# Mutating a minibinder against an RPA43 OB domain protein

The target is an RPA43 OB domain-containing protein from Emiliania huxleyi, or possibly one domain of it. Its binding site combines an exposed strand, available for backbone pairing, with a neighbouring hydrophobic surface.

Target sequence: MPAPSEASSSLKWIHCKFSMQLSPAHLADVRAGIGEQLGNSMLRYNTSLGGVALMFDRLAIKSDLAVISSDAPVVFVPIEVRLLVFAPEVGQRMEATVLRHGSDHLALLAHGLVNVTIPHRTAAADAAAGDAPAGGSGEDGGGGGGGGGGGRSNGFADGAMPAVGESVPFDVRALHVSDGLLTVLGELS

Starting minibinder, 85 residues: MKRNPQRPDESAYEWWKRIEASGNPFGDILDPEPITPEELREVIKFIRENPDVKEYEGPKVKNEEEKQTILKFFEDMLEILEKEQ

Predicted structure:
């Protein structure tokens, strides 16, 4: 499948329209308050966006009409904004640098930012298809990285495992999100 | 991609209230457009030169290390985009 093997940046502009809730502390500079709240959303995964918002531009306040709730000291400001979103897709190809060897997975970092987990074939295939998500989070993070390629039982030769610090290509198998943090589940090709 | 468009019989105020009640912080989201290499070069230039732009349009970075992390990510993505040309 030649076309799916090409790397993709997965960077997209997404145009959003919504009302933003501001506290009265921001009434002296509404645009700054909006920017602060948008900034607090950056570098976190959002399911509505399908990705991680990295920056925004073209912020427009669409009305000088603010709706004030009598029950709370807040104002609602309608805005339009364009978000730059990193939205990797299942089946795309990426590269990542190996950070450590876990007992049943590799822990990697893609492009200095994106957490990646690649489960060993034994963990994914052999155990009655326990499947990639079972060990994809890397929760045993203190595993024996560098320990002579330990943990291999599915036919990996010692020289077949990527070394810590090595950059390797992989295919995105799944996306796992916990507390706003994206972890890409990958599969070596 | 999650869409939440205004309904035919819905005023703009009613639509805003419905979106607010849904808990979706990004309201109505239009179809994404891939970034171009030219746009990404401008983003990289923006971050390199002015991380604390007063209009609050860029990524919020706390220190030089975070700035370099974001720059590396975008520079890697630019390299990918340029190879596709």
């Amino acid at each position: 499948m030649p076309a799916p093997s090409e790397a993709s940046s997965s960077l997209k502009w997404i145009h959003c329209k919504f009302s933003m809730q501001l506290s009265p502390a921001h009434l002296a500079d509404v645009r700054a308050g909006i920017g602060e709240q948008l900034g607090n959303s950056m570098l976190r995964y959002n399911t509505s966006l399908g990705g991680v918002a990295l920056m925004f531009d073209r912020l427009a306040i669409k009305s000088d009409l603010a709706v004030i709730s009598s029950d709370a000291p807040v104002v609602f400001v309608p805005i339009e904004v364009r978000l730059l979103v990193f939205a990797p897709e299942v089946g795309q190809r990426m590269e990542a640098t190996v950070l450590r060897h876990g007992s049943d997975h590799l822990a990697l970092l893609a492009h200095g930012l994106v957490n990646v987990t690649i489960p060993h074939r034994t963990a994914a295939a052999d155990a009655a298809a326990g499947d990639a998500p079972a060990g994809g989070s890397g929760e045993d993070g203190g595993g024996g990285g560098g320990g002579g390629g330990g943990g291999r039982s599915n036919g990996f030769a010692d020289g077949a495992m990527p070394a810590v610090g090595e950059s390797v290509p992989f295919d995105v198998r799944a996306l796992h999100v916990s507390d706003g943090l994206l972890t890409v589940l990958g599969e070596l090709s | 991609m999650k869409r939440n468009p205004q309904r035919p019989d819905e005023s703009a105020y009613e639509w805003w209230k419905r979106i607010e009640a849904s808990g979706n912080p990004f309201g109505d989201i239009l179809d994404p457009e891939p970034i171009t290499p030219e746009e990404l070069r401008e983003v990289i230039k923006f971050i390199r030169e002015n991380p604390d732009v007063k209009e609050y349009e860029g990524p919020k970075v706390k220190n030089e290390e975070e700035k370099q992390t974001i720059l590396k990510f975008f520079e890697d993505m630019l390299e990918i985009l340029e190879k596709e040309q």

A binder loop runs along the target strand from Leu11 to Lys17, while the binder's fourth helix covers target Leu11, Leu54, Phe86 and His111. All structures and outcomes here are computed, and none has been checked by experiment. Each mutant is made from the running best, initially the starting design, and its mutations carry forward only if it improves on that design.

## 1. F73Q and L81K

In helix 4, binder Phe73 sits among target Leu11, Leu54, Phe86, His111, Leu113 and Val114, while binder Leu81 has no consistent partner. In predicted binding, the advantage goes to the running best by a wide margin. The mutant cannot be placed reliably on the target. Putting a polar amide in a hydrophobic pocket is the likely cause, though L81K may contribute.

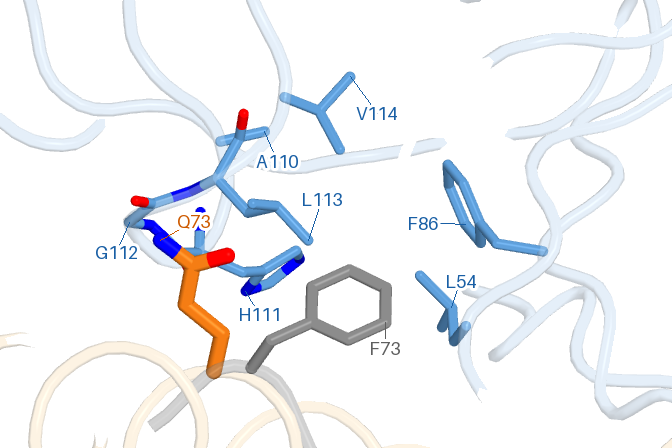
F73Q overlaid on the earlier pose, with the old side chain gray, the new one orange, and target residues including Leu54, Phe86 and Leu113 blue. Here and below, any dashes link polar atoms that lie close in one sampled model; a bond that most other predictions lack is treated as absent in the text.

## 2. I35G and F74Y

Binder loop residue Ile35 pairs its backbone with target Leu11 and contacts Leu11, Trp13 and Leu84. Binder Phe74, in helix 4, meets target Leu11, Leu54 and Leu84. For this binder, the pair greatly hinders predicted binding, and no dependable pose emerges. Glycine removes a side chain and loosens the backbone, while tyrosine brings a hydroxyl among leucines. Either could be responsible.

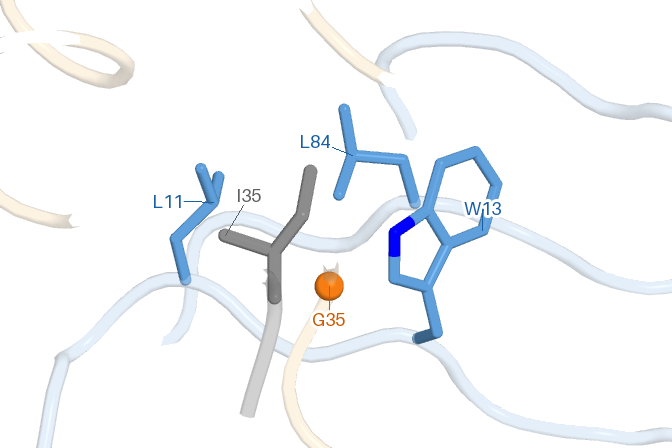
I35G beside target Leu11, Trp13 and Leu84.

## 3. E57L and E84A

Binder Glu57, in helix 3, lies against target Phe56 and Asp57, and binder Glu84, in helix 4, grazes target Ala7 and Ser8. After these mutations, predicted affinity is higher, and both carry forward.

Leu57 rests on target Met55, binder Tyr56 gains backbone pairing with target Phe56, and Ala84 only skims target Ser5. Trading an acid near another acid for a hydrophobic contact plausibly helps, although neither mutation is tested alone.

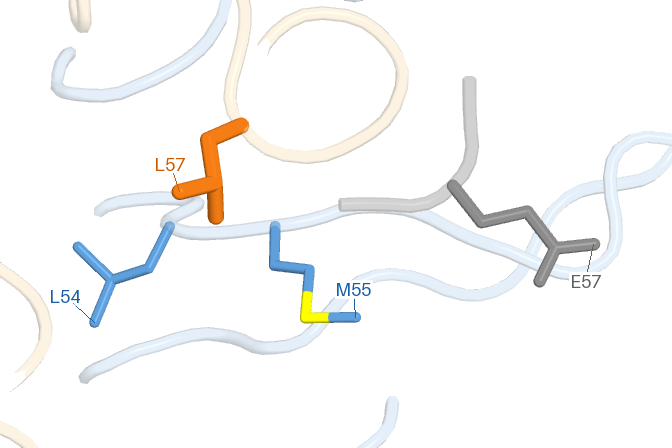
E57L near target Leu54 and Met55, with the old binder overlaid on the new pose.

## 4. L30I and M77F

Binder loop residue Leu30 pairs with target His15, and binder Met77, in helix 4, contacts target Leu11 and His111. Modelled binding holds steady versus the running best. Ile30 preserves the backbone pairing, while Phe77 meets target Ser8, Leu11 and Phe86, apparently exchanging one useful set of contacts for another.

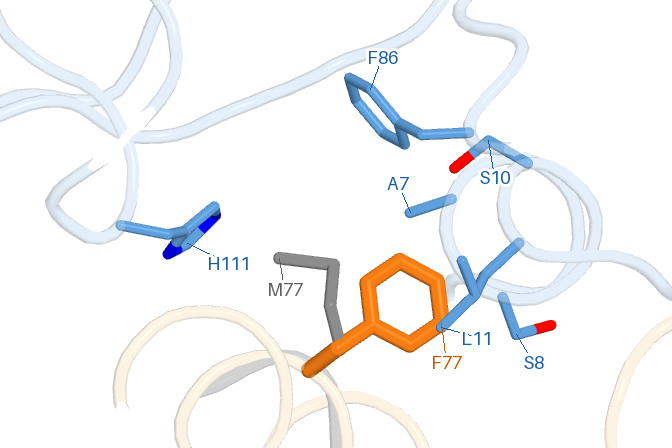
M77F with target Ser8, Leu11, Phe86 and His111.

## 5. T69I

Binder Thr69, in helix 4, brushes target Gly112 and Leu113. Against the running best, predicted binding is a tie. Ile69 remains just as peripheral, which probably leaves its extra hydrophobic surface unused. A new contact between binder Tyr13 and target Ser69 brings no evident benefit.

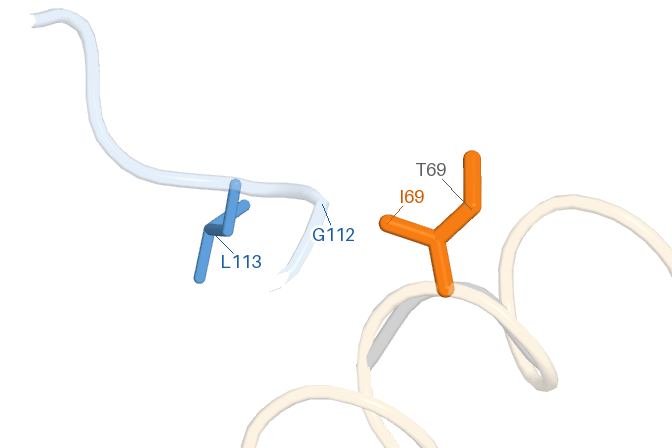
T69I beside target Gly112 and Leu113.

## 6. A12P

Binder Ala12, in helix 1, has no regular contact with the target. For this binder, proline is predicted to be binding-neutral. It only grazes target Ser19 and Val67, seemingly too little to matter.

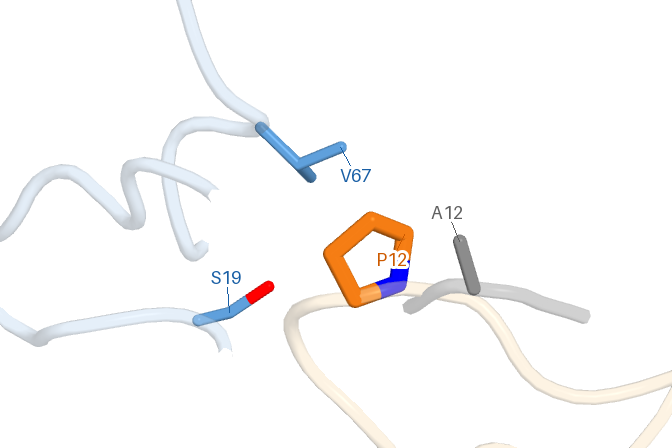
A12P near target Ser19 and Val67, with the old binder overlaid on the new pose.

## 7. E39K

Binder Glu39, in helix 2, hydrogen-bonds to target Trp13. After E39K, computed affinity is lower. Lys39 finds no lasting partner, and a new contact between binder Phe26 and target Ser48 does not compensate. A carboxylate can accept a hydrogen bond from the indole NH and lysine cannot, which likely contributes to the loss.

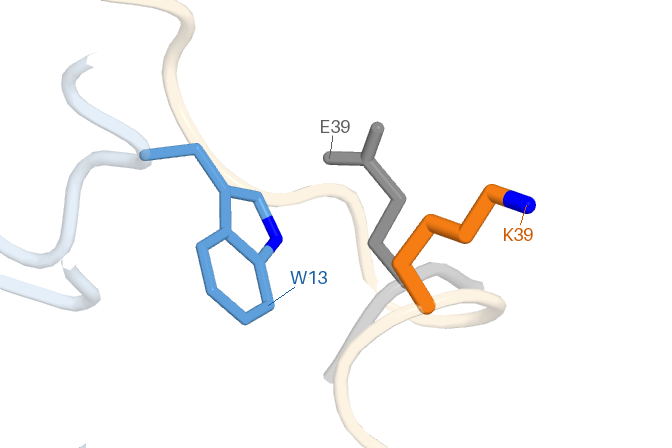
E39K beside target Trp13.

## 8. W16L

Binder Trp16, in helix 1, leans on target Ser19 and Pro78. With leucine there, expected binding stays level with the running best. Leu16 contacts target Phe76 instead, while binder Asp28 and Ala84 gain contacts with target Lys17 and Ala7, respectively. The large indole therefore appears dispensable.

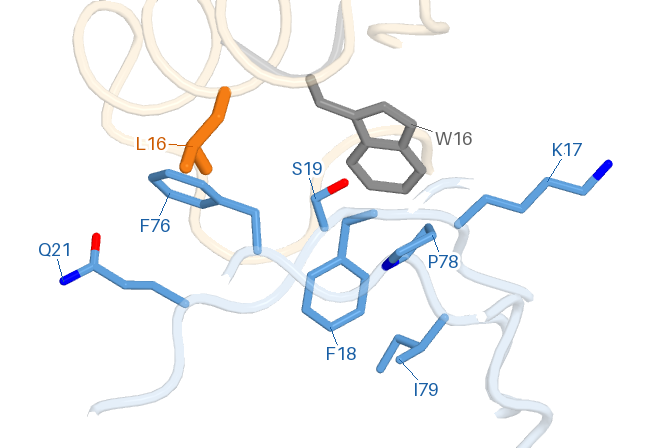
W16L with target Ser19, Phe76 and Pro78.

## 9. I70V and I80A

In helix 4, binder Ile70 touches target Leu113 and binder Ile80 touches target Ala7. The predicted binding advantage belongs to the running best. Val70 loses regular contact, and Ala80 merely skims target Ser8. Both shorter side chains seem to fall short of the surface, but their separate costs are unknown.

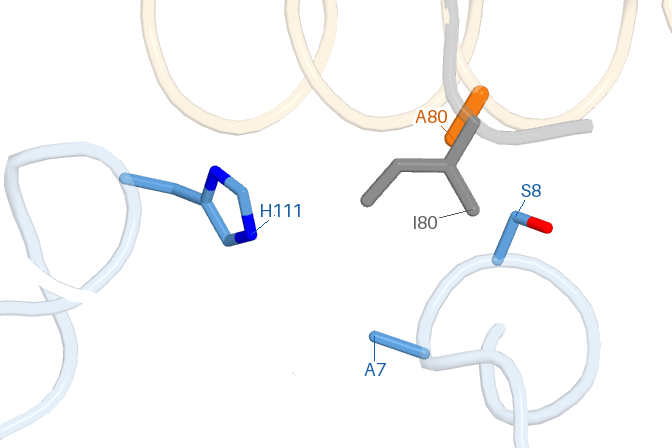
I80A with target Ala7, Ser8 and His111.

## 10. W16Y and D31S

Binder Trp16 contacts target Ser19 and Pro78, while binder loop residue Asp31 brushes target Trp13. For this binder, the pair is neutral for modelled binding.

Tyr16 meets target Ser19 and Phe76 and hydrogen-bonds to Gln21, and Ser31 stays marginal. Binder Ala12 gains a backbone hydrogen bond to target Ser19 and contacts with Phe76 and Pro78. The richer contacts do not explain the tie.

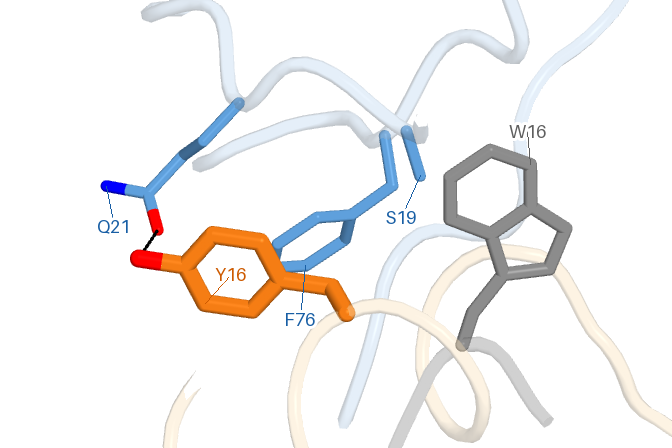
W16Y near target Ser19, Gln21 and Phe76, with the old binder overlaid on the new pose.

## 11. E39H

Binder Glu39 is the helix 2 hydrogen-bond partner of target Trp13. After E39H, predicted affinity is much lower. His39 touches the tryptophan without bonding to it. Contacts along the binder loop also shift, with Pro32 leaving target Ile14. Both histidine and lysine lose the hydrogen bond, suggesting that it matters, though that alone does not explain why histidine costs more.

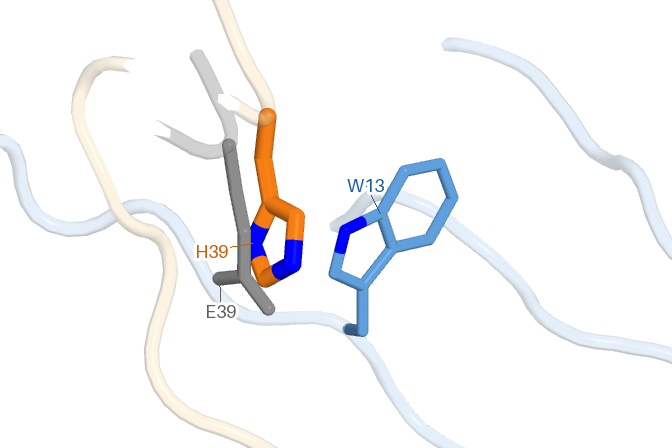
E39H beside target Trp13.

## 12. I70L

Binder Ile70 rests against target Leu113. With its isomer in place, computed binding holds steady. Leu70 lightly touches target Leu54 and Leu113, while binder Trp15 and Asp28 gain contacts with target Ser19 and Lys17, respectively. The exact branching at this position seems unimportant when size is preserved.

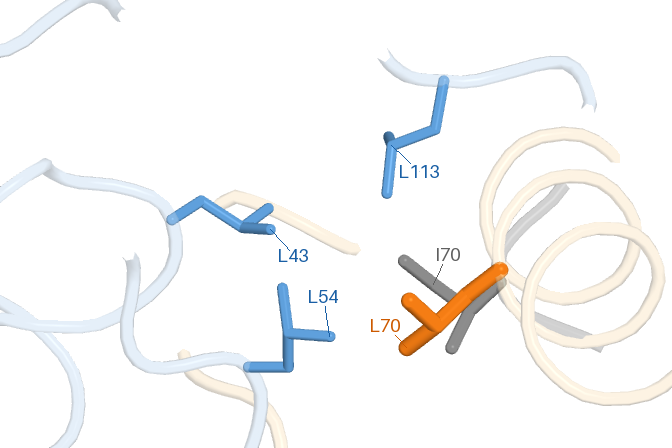
I70L with target Leu43, Leu54 and Leu113.

## 13. W16H

Binder Trp16 still lies on target Ser19 and Pro78. In predicted binding, the advantage goes to the mutant, so W16H joins E57L and E84A in the running best.

His16 hydrogen-bonds to the backbone of target Ser19 and contacts Gln21 and Phe76. Binder Ala12 also engages target Ser19, Phe76 and Pro78, but it does so in the tyrosine mutant without a gain. The likelier explanation is the compact imidazole's bond to the target backbone, which neither leucine nor tyrosine makes.

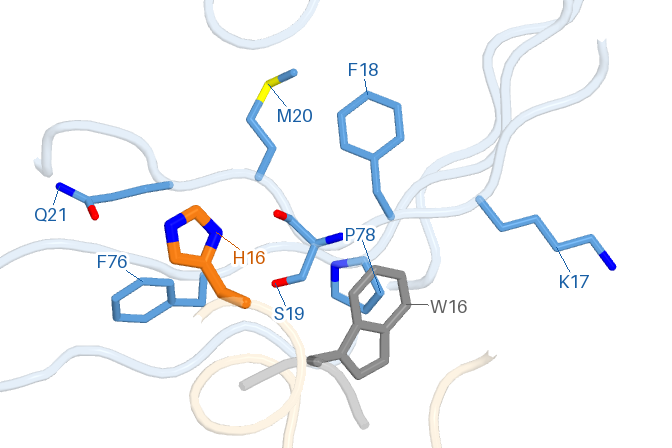
W16H with target Ser19, Gln21, Phe76 and Pro78.

## 14. L40R

Binder Leu40, in helix 2, contacts target Leu11. For this binder, arginine severely hinders predicted binding. Arg40 still reaches that leucine and hydrogen-bonds to the backbone of target Ser8. However, binder Ile19, Ile70 and Phe73 lose contact with target Ser19, Leu113 and Val114, respectively. A long, charged side chain probably unsettles the hydrophobic cluster by more than a hydrogen bond can repay.

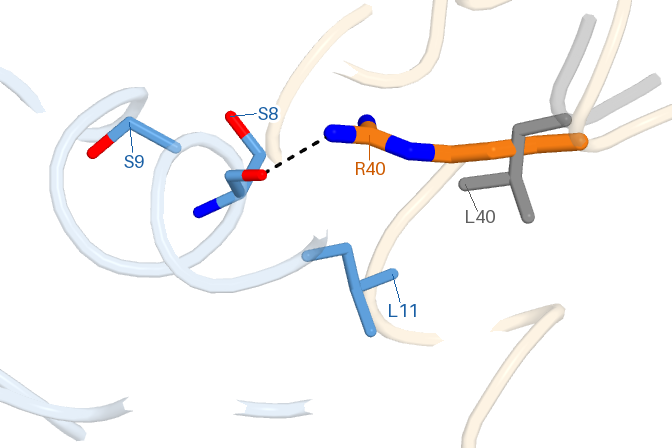
L40R with target Ser8, Ser9 and Leu11.

## 15. A12K and E55W

Binder Ala12 now bonds through its backbone to target Ser19 and nestles against Phe76 and Pro78. Binder Glu55, in helix 3, grazes target Phe56. After both mutations, expected affinity is lower.

Lys12 only brushes target Leu65, and Trp55 remains peripheral. Binder His16 switches its bond away from the backbone of target Ser19, and binder Trp15 loses target Phe18 and Ser19. Lysine may be too large for this snug arrangement of helix 1, although E55W could share the blame.

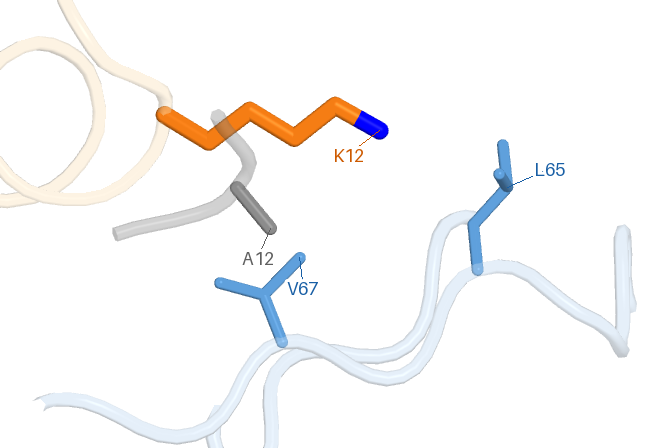
A12K near target Leu65 and Val67, with the old binder overlaid on the new pose.

## 16. D28M and D76E

Binder loop residue Asp28 touches target Lys17 and pairs with its backbone. Binder Asp76, in helix 4, hydrogen-bonds to target His111. Modelled binding deteriorates versus the running best.

Both replacements keep these interactions, so the local contacts offer no explanation. Elsewhere, binder Ala12 loses its bond to target Ser19 and its contact with Pro78, and binder Trp15 leaves target Lys17. Removing a negative charge near that lysine is one possible cost.

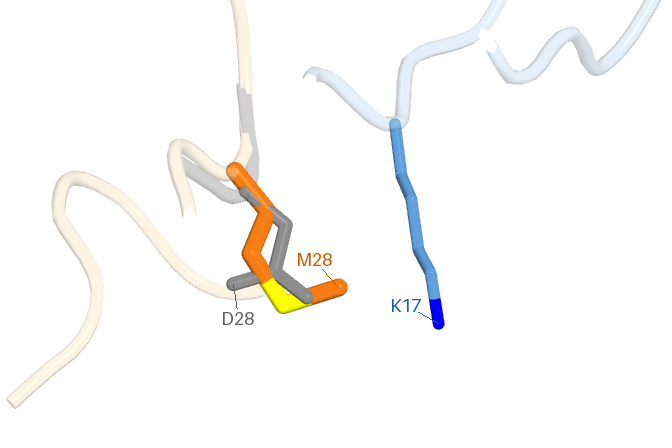
D28M beside target Lys17.

## 17. P25W

Binder loop residue Pro25 lightly touches target Phe18, Asn46 and Ser48. The running best has the advantage in predicted binding. Trp25 settles on target Phe18 and binder Phe46 reaches target Met55, but binder Ile19 loses target Phe18 and Ser19, and binder Ala12 loses target Phe76. The indole may compete with helix 1 for space, or the loop may need proline's rigidity.

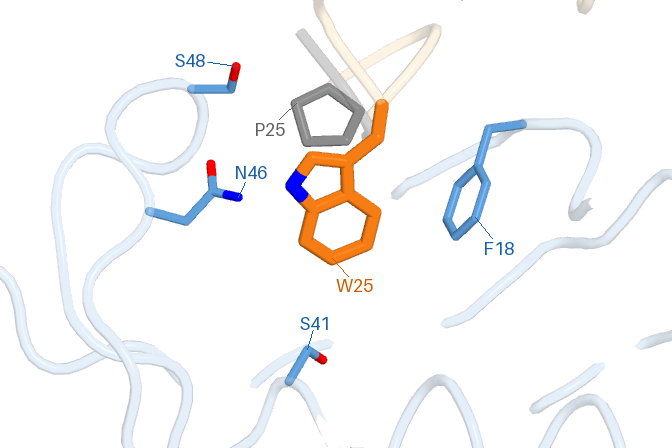
P25W with target Phe18, Ser41, Asn46 and Ser48.

## The resulting design

The overall best is mutant 13, carrying W16H, E57L and E84A. Its predicted binding is far better than that of the starting design, and its interface is modelled with confidence.

Final sequence: MKRNPQRPDESAYEWHKRIEASGNPFGDILDPEPITPEELREVIKFIRENPDVKEYLGPKVKNEEEKQTILKFFEDMLEILEKAQ

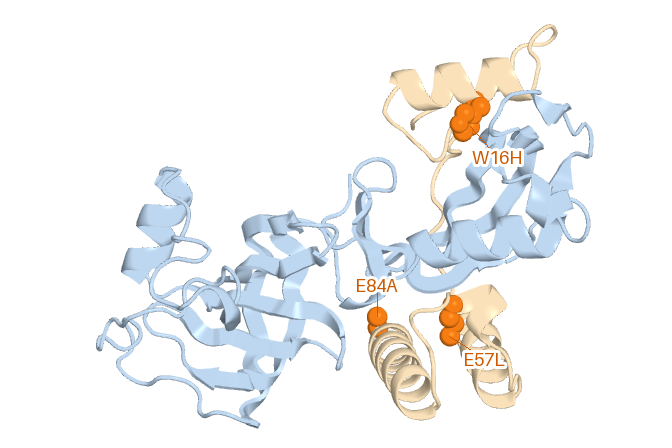
The final complex, with the target pale blue, the binder pale orange and the side chains that differ from the start shown as orange spheres.

## What this target wants from a binder

The predictions favor a binder that pairs with the target's exposed strand, here through the backbones of Asp28, Leu30, Glu33 and Ile35, and covers the adjacent hydrophobic surface. Binder Ile35, Leu40, Phe74 and Met77 surround target Leu11, and binder Phe73 fills the pocket by target Leu54 and Phe86. These positions appear to need substantial nonpolar side chains, as may 70 or 80, though much of that evidence comes from paired mutations. Binder Phe26 also lies against target Cys16, Phe18 and Leu83, but its importance is untested.

Around this core, the predictions favor glutamate at binder position 39 to bond with target Trp13, histidine at 16 to reach the backbone of target Ser19, and probably leucine at 57 against target Met55. With His16 present, a small residue at binder position 12 seems preferable.

They disfavor charge or added polarity in the hydrophobic cluster, trimming side chains out of reach of the target, lysine or histidine at binder position 39, and tryptophan at 25. An added contact is most promising when the rest of the interface stays in place.